The binder covers a patch of a bacterial 4Fe-4S ferredoxin iron-sulfur binding domain protein, where a short helix bearing small and aromatic side chains runs into a loop containing aspartates. The binder itself is a helical miniprotein of 94 residues. All structures and effects on binding here are computed from models, and none is measured.

Target: MRASSPMGRKFVIADPATCIGCKTCMAACFHRHDVPNDVAVPRLTLVTTRTISAPVGCHHCAEAPCVDACPTGCLFTDDEHVGVHPDKCIGCRNCVLACPYGAVEIVTEKLPPEPEAASGTEAAAASAQDDKGARARARAKKRKRTKSTVVKCDLCLDRAGGPACAAACPTKALRLIDAQFMERARQNKRKAAARASASFASMKLNAALDEGE

Starting binder: MPERLLRKAKEFFERVLSASKEEAKELLKEAERLIEEFFKNPYKDKLYMMILFELIIYKRGLKRFIDKDFDSIKSPIGLVRKHFKDFDPYFLQQ

Folding the sequences together gives this model.
Amino acid sequence: MRASSPMGRKFVIADPATCIGCKTCMAACFHRHDVPNDVAVPRLTLVTTRTISAPVGCHHCAEAPCVDACPTGCLFTDDEHVGVHPDKCIGCRNCVLACPYGAVEIVTEKLPPEPEAASGTEAAAASAQDDKGARARARAKKRKRTKSTVVKCDLCLDRAGGPACAAACPTKALRLIDAQFMERARQNKRKAAARASASFASMKLNAALDEGE
Amino acid sequence: MPERLLRKAKEFFERVLSASKEEAKELLKEAERLIEEFFKNPYKDKLYMMILFELIIYKRGLKRFIDKDFDSIKSPIGLVRKHFKDFDPYFLQQ
Repeated sequence: MRASSPMGRKFVIADPATCIGCKTCMAACFHRHDVPNDVAVPRLTLVTTRTISAPVGCHHCAEAPCVDACPTGCLFTDDEHVGVHPDKCIGCRNCVLACPYGAVEIVTEKLPPEPEAASGTEAAAASAQDDKGARARARAKKRKRTKSTVVKCDLCLDRAGGPACAAACPTKALRLIDAQFMERARQNKRKAAARASASFASMKLNAALDEGE
Repeated sequence: MPERLLRKAKEFFERVLSASKEEAKELLKEAERLIEEFFKNPYKDKLYMMILFELIIYKRGLKRFIDKDFDSIKSPIGLVRKHFKDFDPYFLQQ
């Protein structure tokens, strides 16, 4: 009986010291998400600075700003991840602005004309001034000519081998981690910094003694 | 970069650009096999990765060409590439 751990939320992160900047993770992600929609982009992005490279993607936040910003429930939270109901997207981009990692993108494409059923909304247009629902329906009608899709990492939950990006990484820089792992890693870095400070102080003392003139 | 893989990719791209909708279904299967071969390749240099991404772009373009009413395969390939460049405008510039 294993309930979801308190750290059931997982995400993919890269070790920048191990990443070689090859973008294989982006290619694997791009290839993995070969769905019959018209939009296929990688769901993580390699960020390169003068000193490091690392892919960045969704952290599946427990208190997800992108979910809070979404007016339609297109983005939602469950116990383990932030998910997407693609048919609910209206293309407002609130989630793009809300994400602190820049890991959410909206892609919009135009659809061919659909002459049917659209005429059935004349009564809805007459009531558009009455409430928020009418405004949402009016926006949805206008958007029948376009389709917007939220693009972000989905942890490859349907893939038996786990995240395609981590599986394809030639240096194993990408890992699927949780918040407890991040806290332990942070604590280990603090210990290493303390050890380095102690060694530096000893080196300064020894150098002063050697130069005792 | 293995010269054999580079030659296979170049020949594939040329065949796609002249493909009919009938030919596109077989080319889609070939694209998948070639992409898998590229993922197995241990060489991850810049040219290799550019070609791998182009193969995936062409695969997506082929699927759109098969599934939708386009006059030319170049249009859906260009659309996929444009969406990708809008997402990461610096991706293929290094």

Each candidate carries one or more substitutions in the template, the best binder so far.

Does F84→H reduce the binder's affinity for the target?

Result: Yes, predicted affinity decreases. F84, in the binder's fourth helix, rests against target P42, whereas histidine finds no stable partner. Proline offers a nonpolar surface, which probably suits phenylalanine better than a smaller, more polar ring.

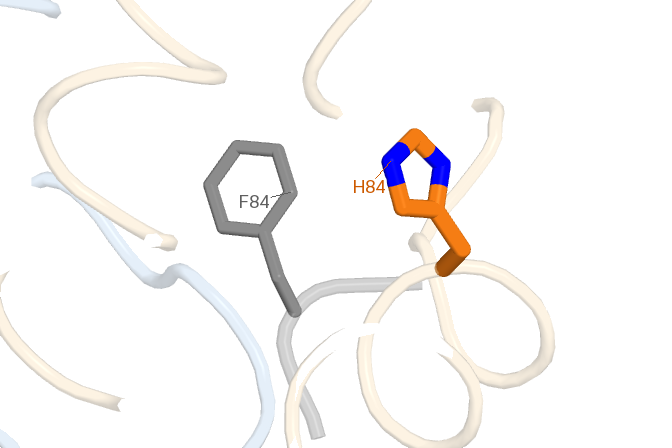
F84→H, with the old binder laid onto the new pose and no target residue near enough to draw; close-ups show old side chains in gray, new ones in orange and target residues in blue. Each close-up shows one of several predicted models, with close polar atoms joined by dashes; a bond that most other predictions lack is treated as absent in the text.

What happens to binding if F84→D is introduced?

Result: Predicted binding decreases sharply. The phenylalanine that lay on target P42 is gone, and the binder can no longer be placed reliably. Aspartate is short and costly to strip of water, which may explain why it fares even worse than histidine.

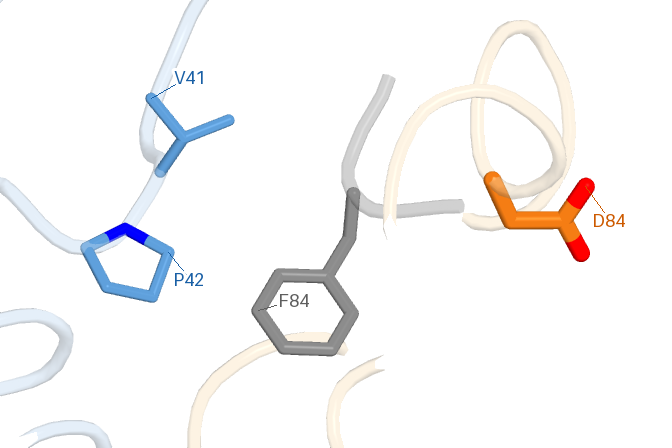
F84→D laid onto the template's pose, beside target V41 and P42.

Can I order I56→L, K68→A and D88→N together without losing binding?

Result: No, binding is predicted to drop steeply. In the binder's third helix, L56 touches target A27, F30 and H31 just as isoleucine did. In its loops, A68 gives up the salt bridge to target D38, and N88 loses a faint contact with target M26 and T45. The binder shifts, and its F53 leaves target F30. The lost charge pair may matter, but no single substitution can be blamed.

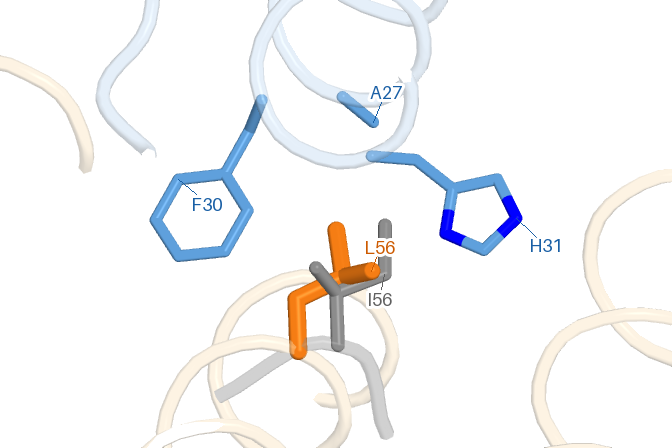
I56→L beside target A27, F30 and H31.

Does R64→Y weaken binding?

Result: Yes, modelled affinity falls a long way. R64, in the binder's third helix, forms a salt bridge with target D38 and a hydrogen bond to its backbone. With tyrosine, no dependable pose emerges. A neutral ring cannot replace the charge pair, which this template appears to need.

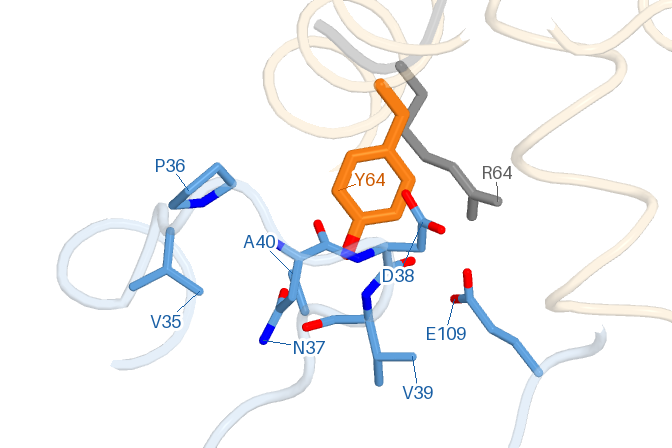
R64→Y laid onto the template's pose, near target residues including N37, D38 and V39.

Suppose the binder carries R60→M. What happens to binding?

Result: A large decrease is predicted. R60, a turn earlier on the same helix, lies against target D34 and A40, pairs with the charge of D34 and hydrogen-bonds to the target backbone at H33. Methionine leaves the pose uncertain. It is long but lacks the charge and hydrogen-bond donors that this loop seems to call for.

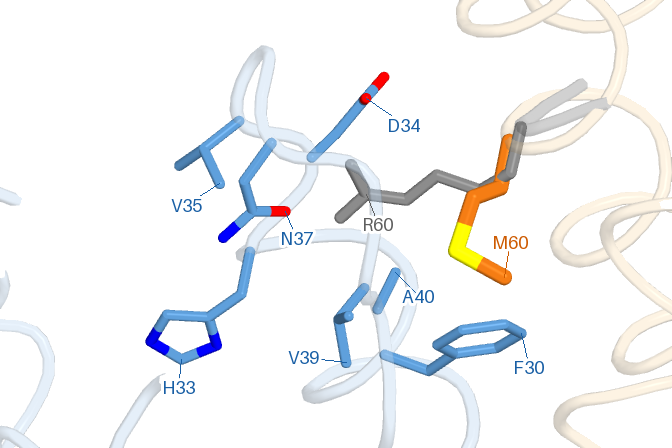
R60→M laid onto the template's pose, near target residues including H33, D34 and A40.

Is F39→D safe to order?

Result: No, expected binding drops heavily. From the binder's second helix, F39 spreads across target T24, A27, A28 and H31. The aspartate candidate has no convincing pose. The small target side chains leave room for a broad ring, and a short charged group probably cannot cover that surface.

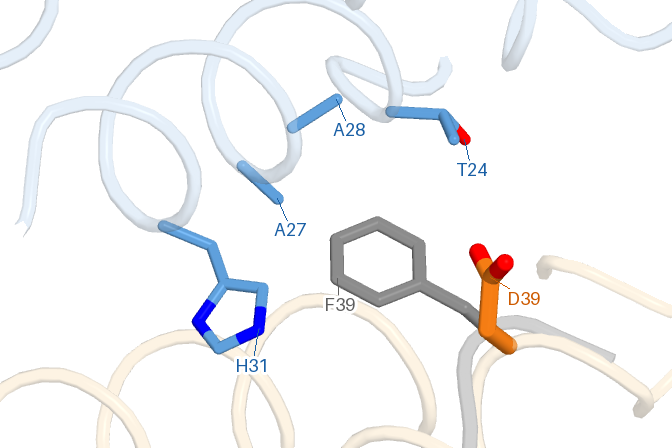
F39→D laid onto the template's pose, with target T24, A27, A28 and H31.

Do L52→V, I56→M and D88→S together reduce affinity?

Result: Yes, computed affinity decreases. In the binder's third helix, the shorter V52 only grazes target A27, where leucine packed, while M56 keeps isoleucine's partners. Binder S88 gains a hydrogen bond to the target backbone at A40. However, the pose moves, and binder F53 and I57 both leave target F30. The new polar contact apparently does not make up for the lost packing.

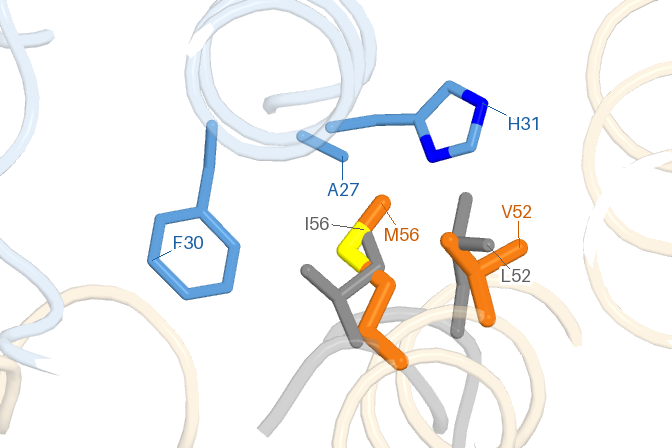
I56→M and L52→V beside target A27, F30 and H31.

What does E36→K do to binding?

Result: Predicted binding decreases greatly. E36, in the binder's second helix, hydrogen-bonds to target H31, and with lysine the pose becomes unreliable. Glutamate can accept a hydrogen bond from histidine, whereas charged lysine can only donate one. That difference, or the reversed charge itself, may be responsible.

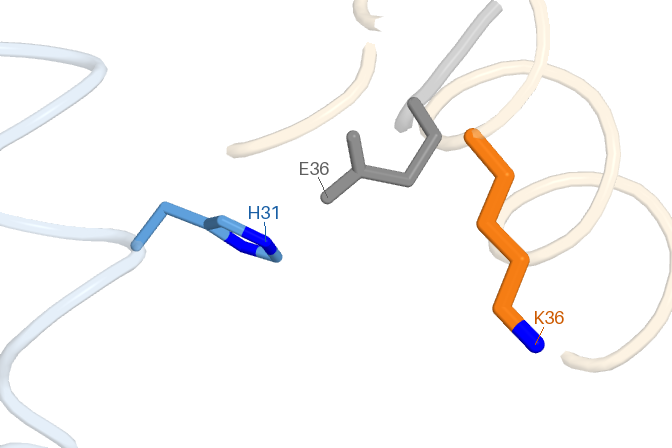
E36→K with target H31.

Can I order D67→N, L79→R and V80→Y without worrying about losing binding?

Result: Yes, binding is predicted to improve. Binder position 67 has no lasting target contact before or after. In the fourth helix, L79 had none either, but R79 forms a salt bridge with target E109. V80 only brushed target F30, while Y80 packs against target D38 and A40 and hydrogen-bonds to D38. Binder K63 also gains a salt bridge to target D34, and binder H83 a hydrogen bond to E109.

Longer side chains with polar tips plausibly help the fourth helix reach these acidic residues, though the credit belongs to the set. This candidate becomes the template, with all three substitutions carried forward.

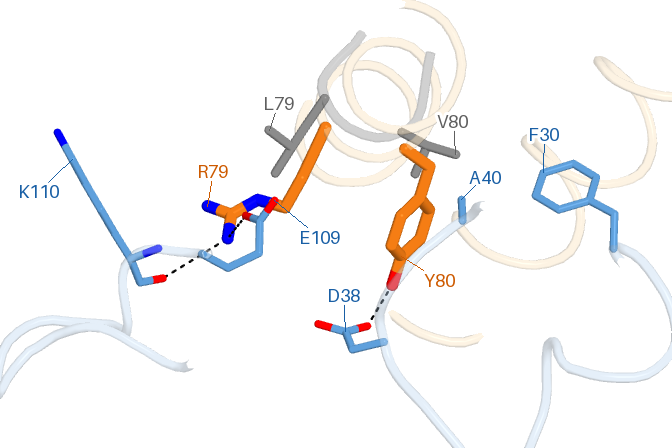
V80→Y and L79→R with target F30, D38, A40, E109 and K110.

Does M49→F lower affinity?

Result: Yes, predicted affinity goes down. M49, in the binder's third helix, lies on target K23 and T24. Phenylalanine keeps K23 but trades T24 for A27, and binder H83 loses its hold on target A40 and its hydrogen bond to E109. A rigid ring may seat the binder less well than flexible methionine.

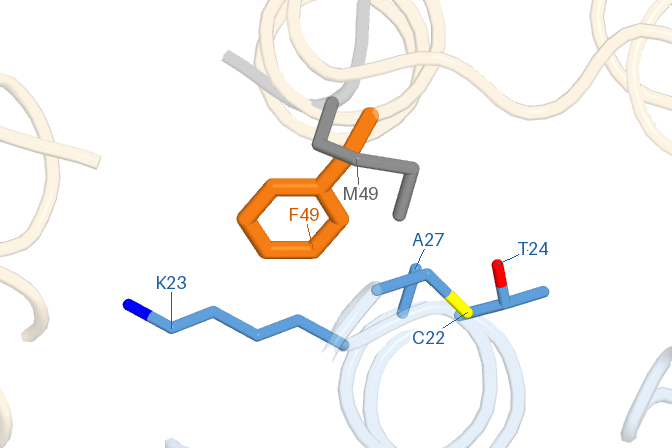
M49→F beside target C22, K23, T24 and A27.

What happens to binding with F53→E?

Result: Modelled binding decreases sharply. F53, in the binder's third helix, covers target M26, A27 and F30, while glutamate merely skims target K23. Binder I57 also leaves F30. This nonpolar patch probably has little to offer a carboxylate.

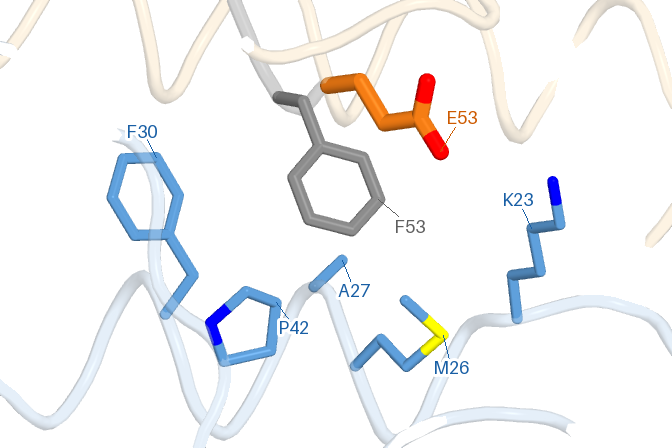
F53→E with target K23, M26, A27, F30 and P42.

Can I order L6→M and expect to keep binding?

Result: Yes, predicted binding improves. Position 6 is in the binder's first helix, and neither side chain makes steady contact with the target. Binder R79 gains a hydrogen bond to the target backbone at D38, but the contacts do not explain how this follows from the substitution. M6 is carried forward in the new template.

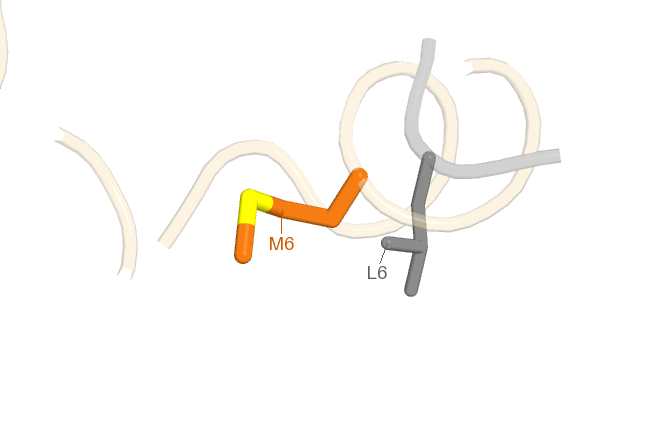
L6→M, with no target residue near enough to draw.

Do I35→L, I56→S and K59→Y together reduce affinity?

Result: Yes, computed affinity falls steeply. Binder L35 touches target H31 as isoleucine did. S56 gains a hydrogen bond to H31 but no longer reaches target A27. Y59 still lies against H31, without lysine's hydrogen bond to it or its salt bridge to target D34. Reduced nonpolar cover and the missing charge could both contribute.

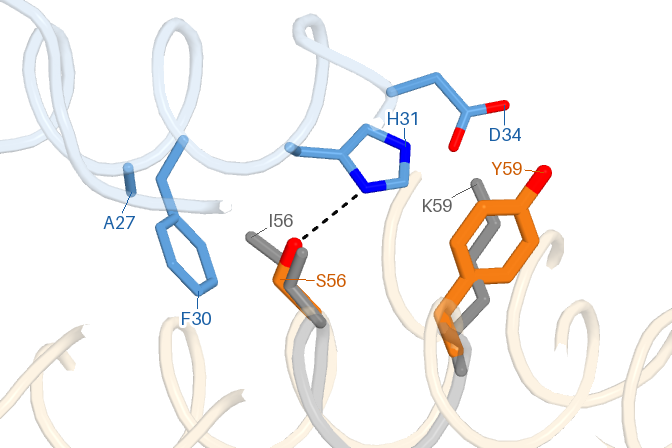
I56→S and K59→Y with target A27, F30, H31 and D34.

What happens to binding when K44→V, K59→S and K63→R are introduced?

Result: Predicted binding decreases by a wide margin. In a binder loop, K44 lies along target I20, G21 and C22 and hydrogen-bonds to the I20 backbone. Valine keeps only the packing on I20 and C22. S59 loses lysine's contacts with target H31 and D34, and R63 only grazes D34, where K63 made a salt bridge. Keeping a positive charge does not guarantee keeping a charge pair, although the individual costs cannot be separated here.

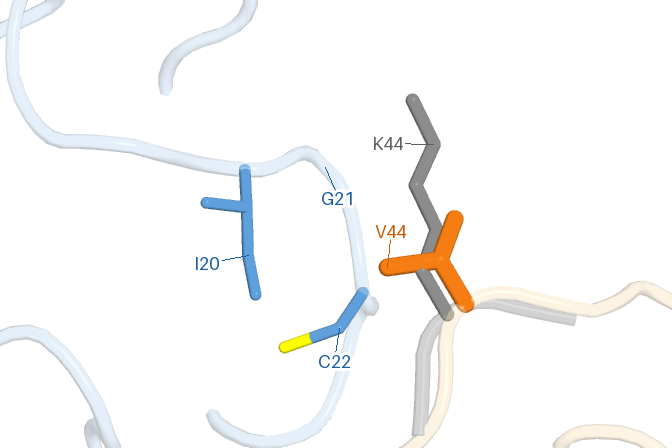
K44→V beside target I20, G21 and C22.

Can I order F53→M without giving up binding?

Result: No, a large drop is predicted. Methionine keeps the contacts with target A27 and F30 but loses M26, and binder R79 lets go of target E109 and the D38 backbone. Taken with the glutamate candidate, this suggests that position 53 needs the breadth of a ring as well as nonpolar character.

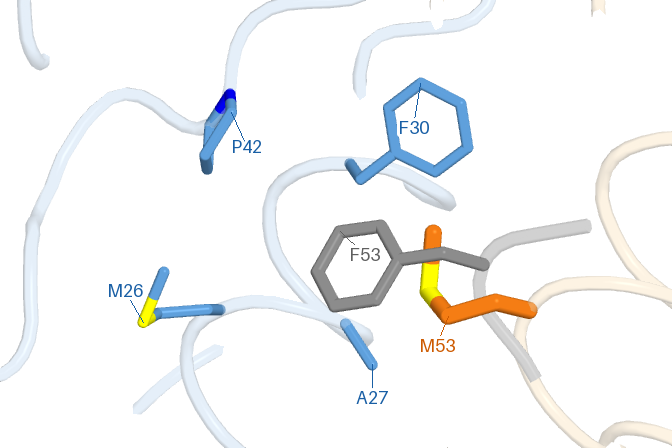
F53→M with target M26, A27, F30 and P42.

Do L52→T, H83→N and F84→R together weaken binding?

Result: Yes, expected affinity decreases greatly. Binder T52 hardly reaches target A27, on which leucine rested. H83 packed against target A40, V107 and E109, hydrogen-bonding to E109 and the A40 backbone, and F84 lay on target F30 and P42. Neither N83 nor R84 holds a contact, and the binder shifts. The loss fits the earlier polar replacements of F84, though all three substitutions may share in it.

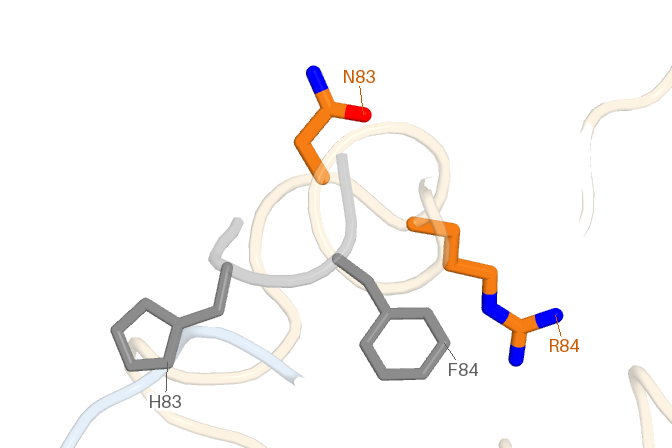
H83→N and F84→R, with the old binder laid onto the new pose and no target residue near enough to draw.

What becomes of binding with L52→A, F53→R and R60→K?

Result: Predicted binding decreases sharply, and no trustworthy pose remains. In the template, L52 and F53 together cover target M26, A27 and F30, while R60 lies on target D34 and A40 and hydrogen-bonds to the V39 backbone. Shrinking one nonpolar side chain and charging another could be enough, so this does not show whether lysine alone would serve at position 60.

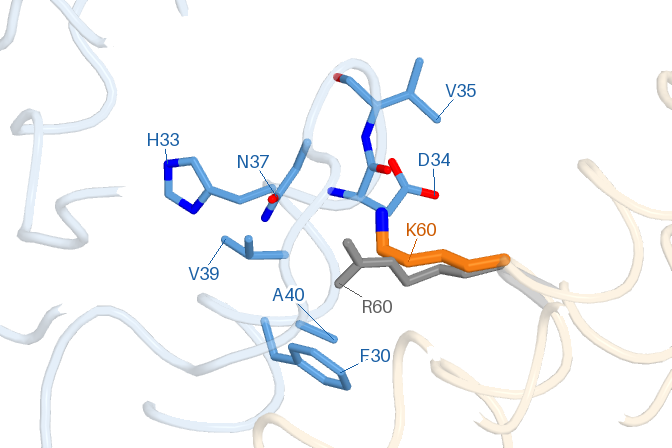
R60→K laid onto the template's pose, near target residues including D34, V39 and A40.

The best design overall carries L6→M, D67→N, L79→R and V80→Y. Its predicted binding is far better than that of the starting binder, and its interface is modelled with confidence.

Final binder: MPERLMRKAKEFFERVLSASKEEAKELLKEAERLIEEFFKNPYKDKLYMMILFELIIYKRGLKRFINKDFDSIKSPIGRYRKHFKDFDPYFLQQ

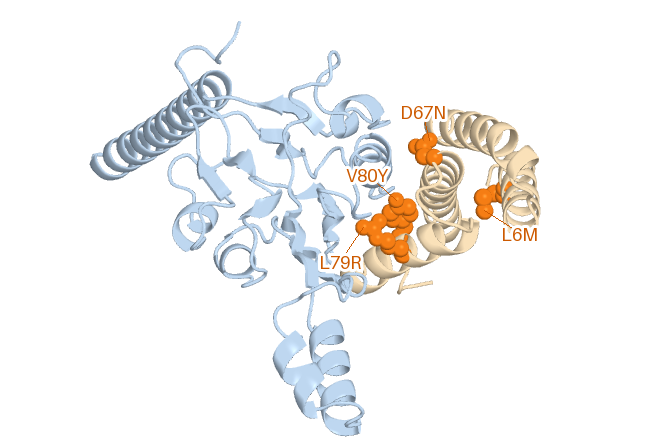
The final complex, with the target in pale blue, the binder in pale orange and the side chains that differ from the start as orange spheres.

The predictions favor broad nonpolar cover of the target helix from T24 to H31. Binder F39 and F53 supply aromatic rings, supported by I35, L52, I56 and I57, and flexible methionine is preferred to phenylalanine at position 49. Binder F84 and F87 extend the cover to target P42.

Around that core, the models favor long, polar and mostly positive side chains. Binder K59 and K63 pair with target D34, R60 and K44 reach the target backbone, and R79 and H83 engage target E109, with Y80 resting on target A40. Binder E36 and R64 are also worth keeping: neither is among the final contacts, but replacing either was costly in the starting design.

The predictions argue against polar or charged replacements for F39, F53 and F84, against trading the F53 ring for a flexible chain, and against removing positive charge opposite the target's acidic loop.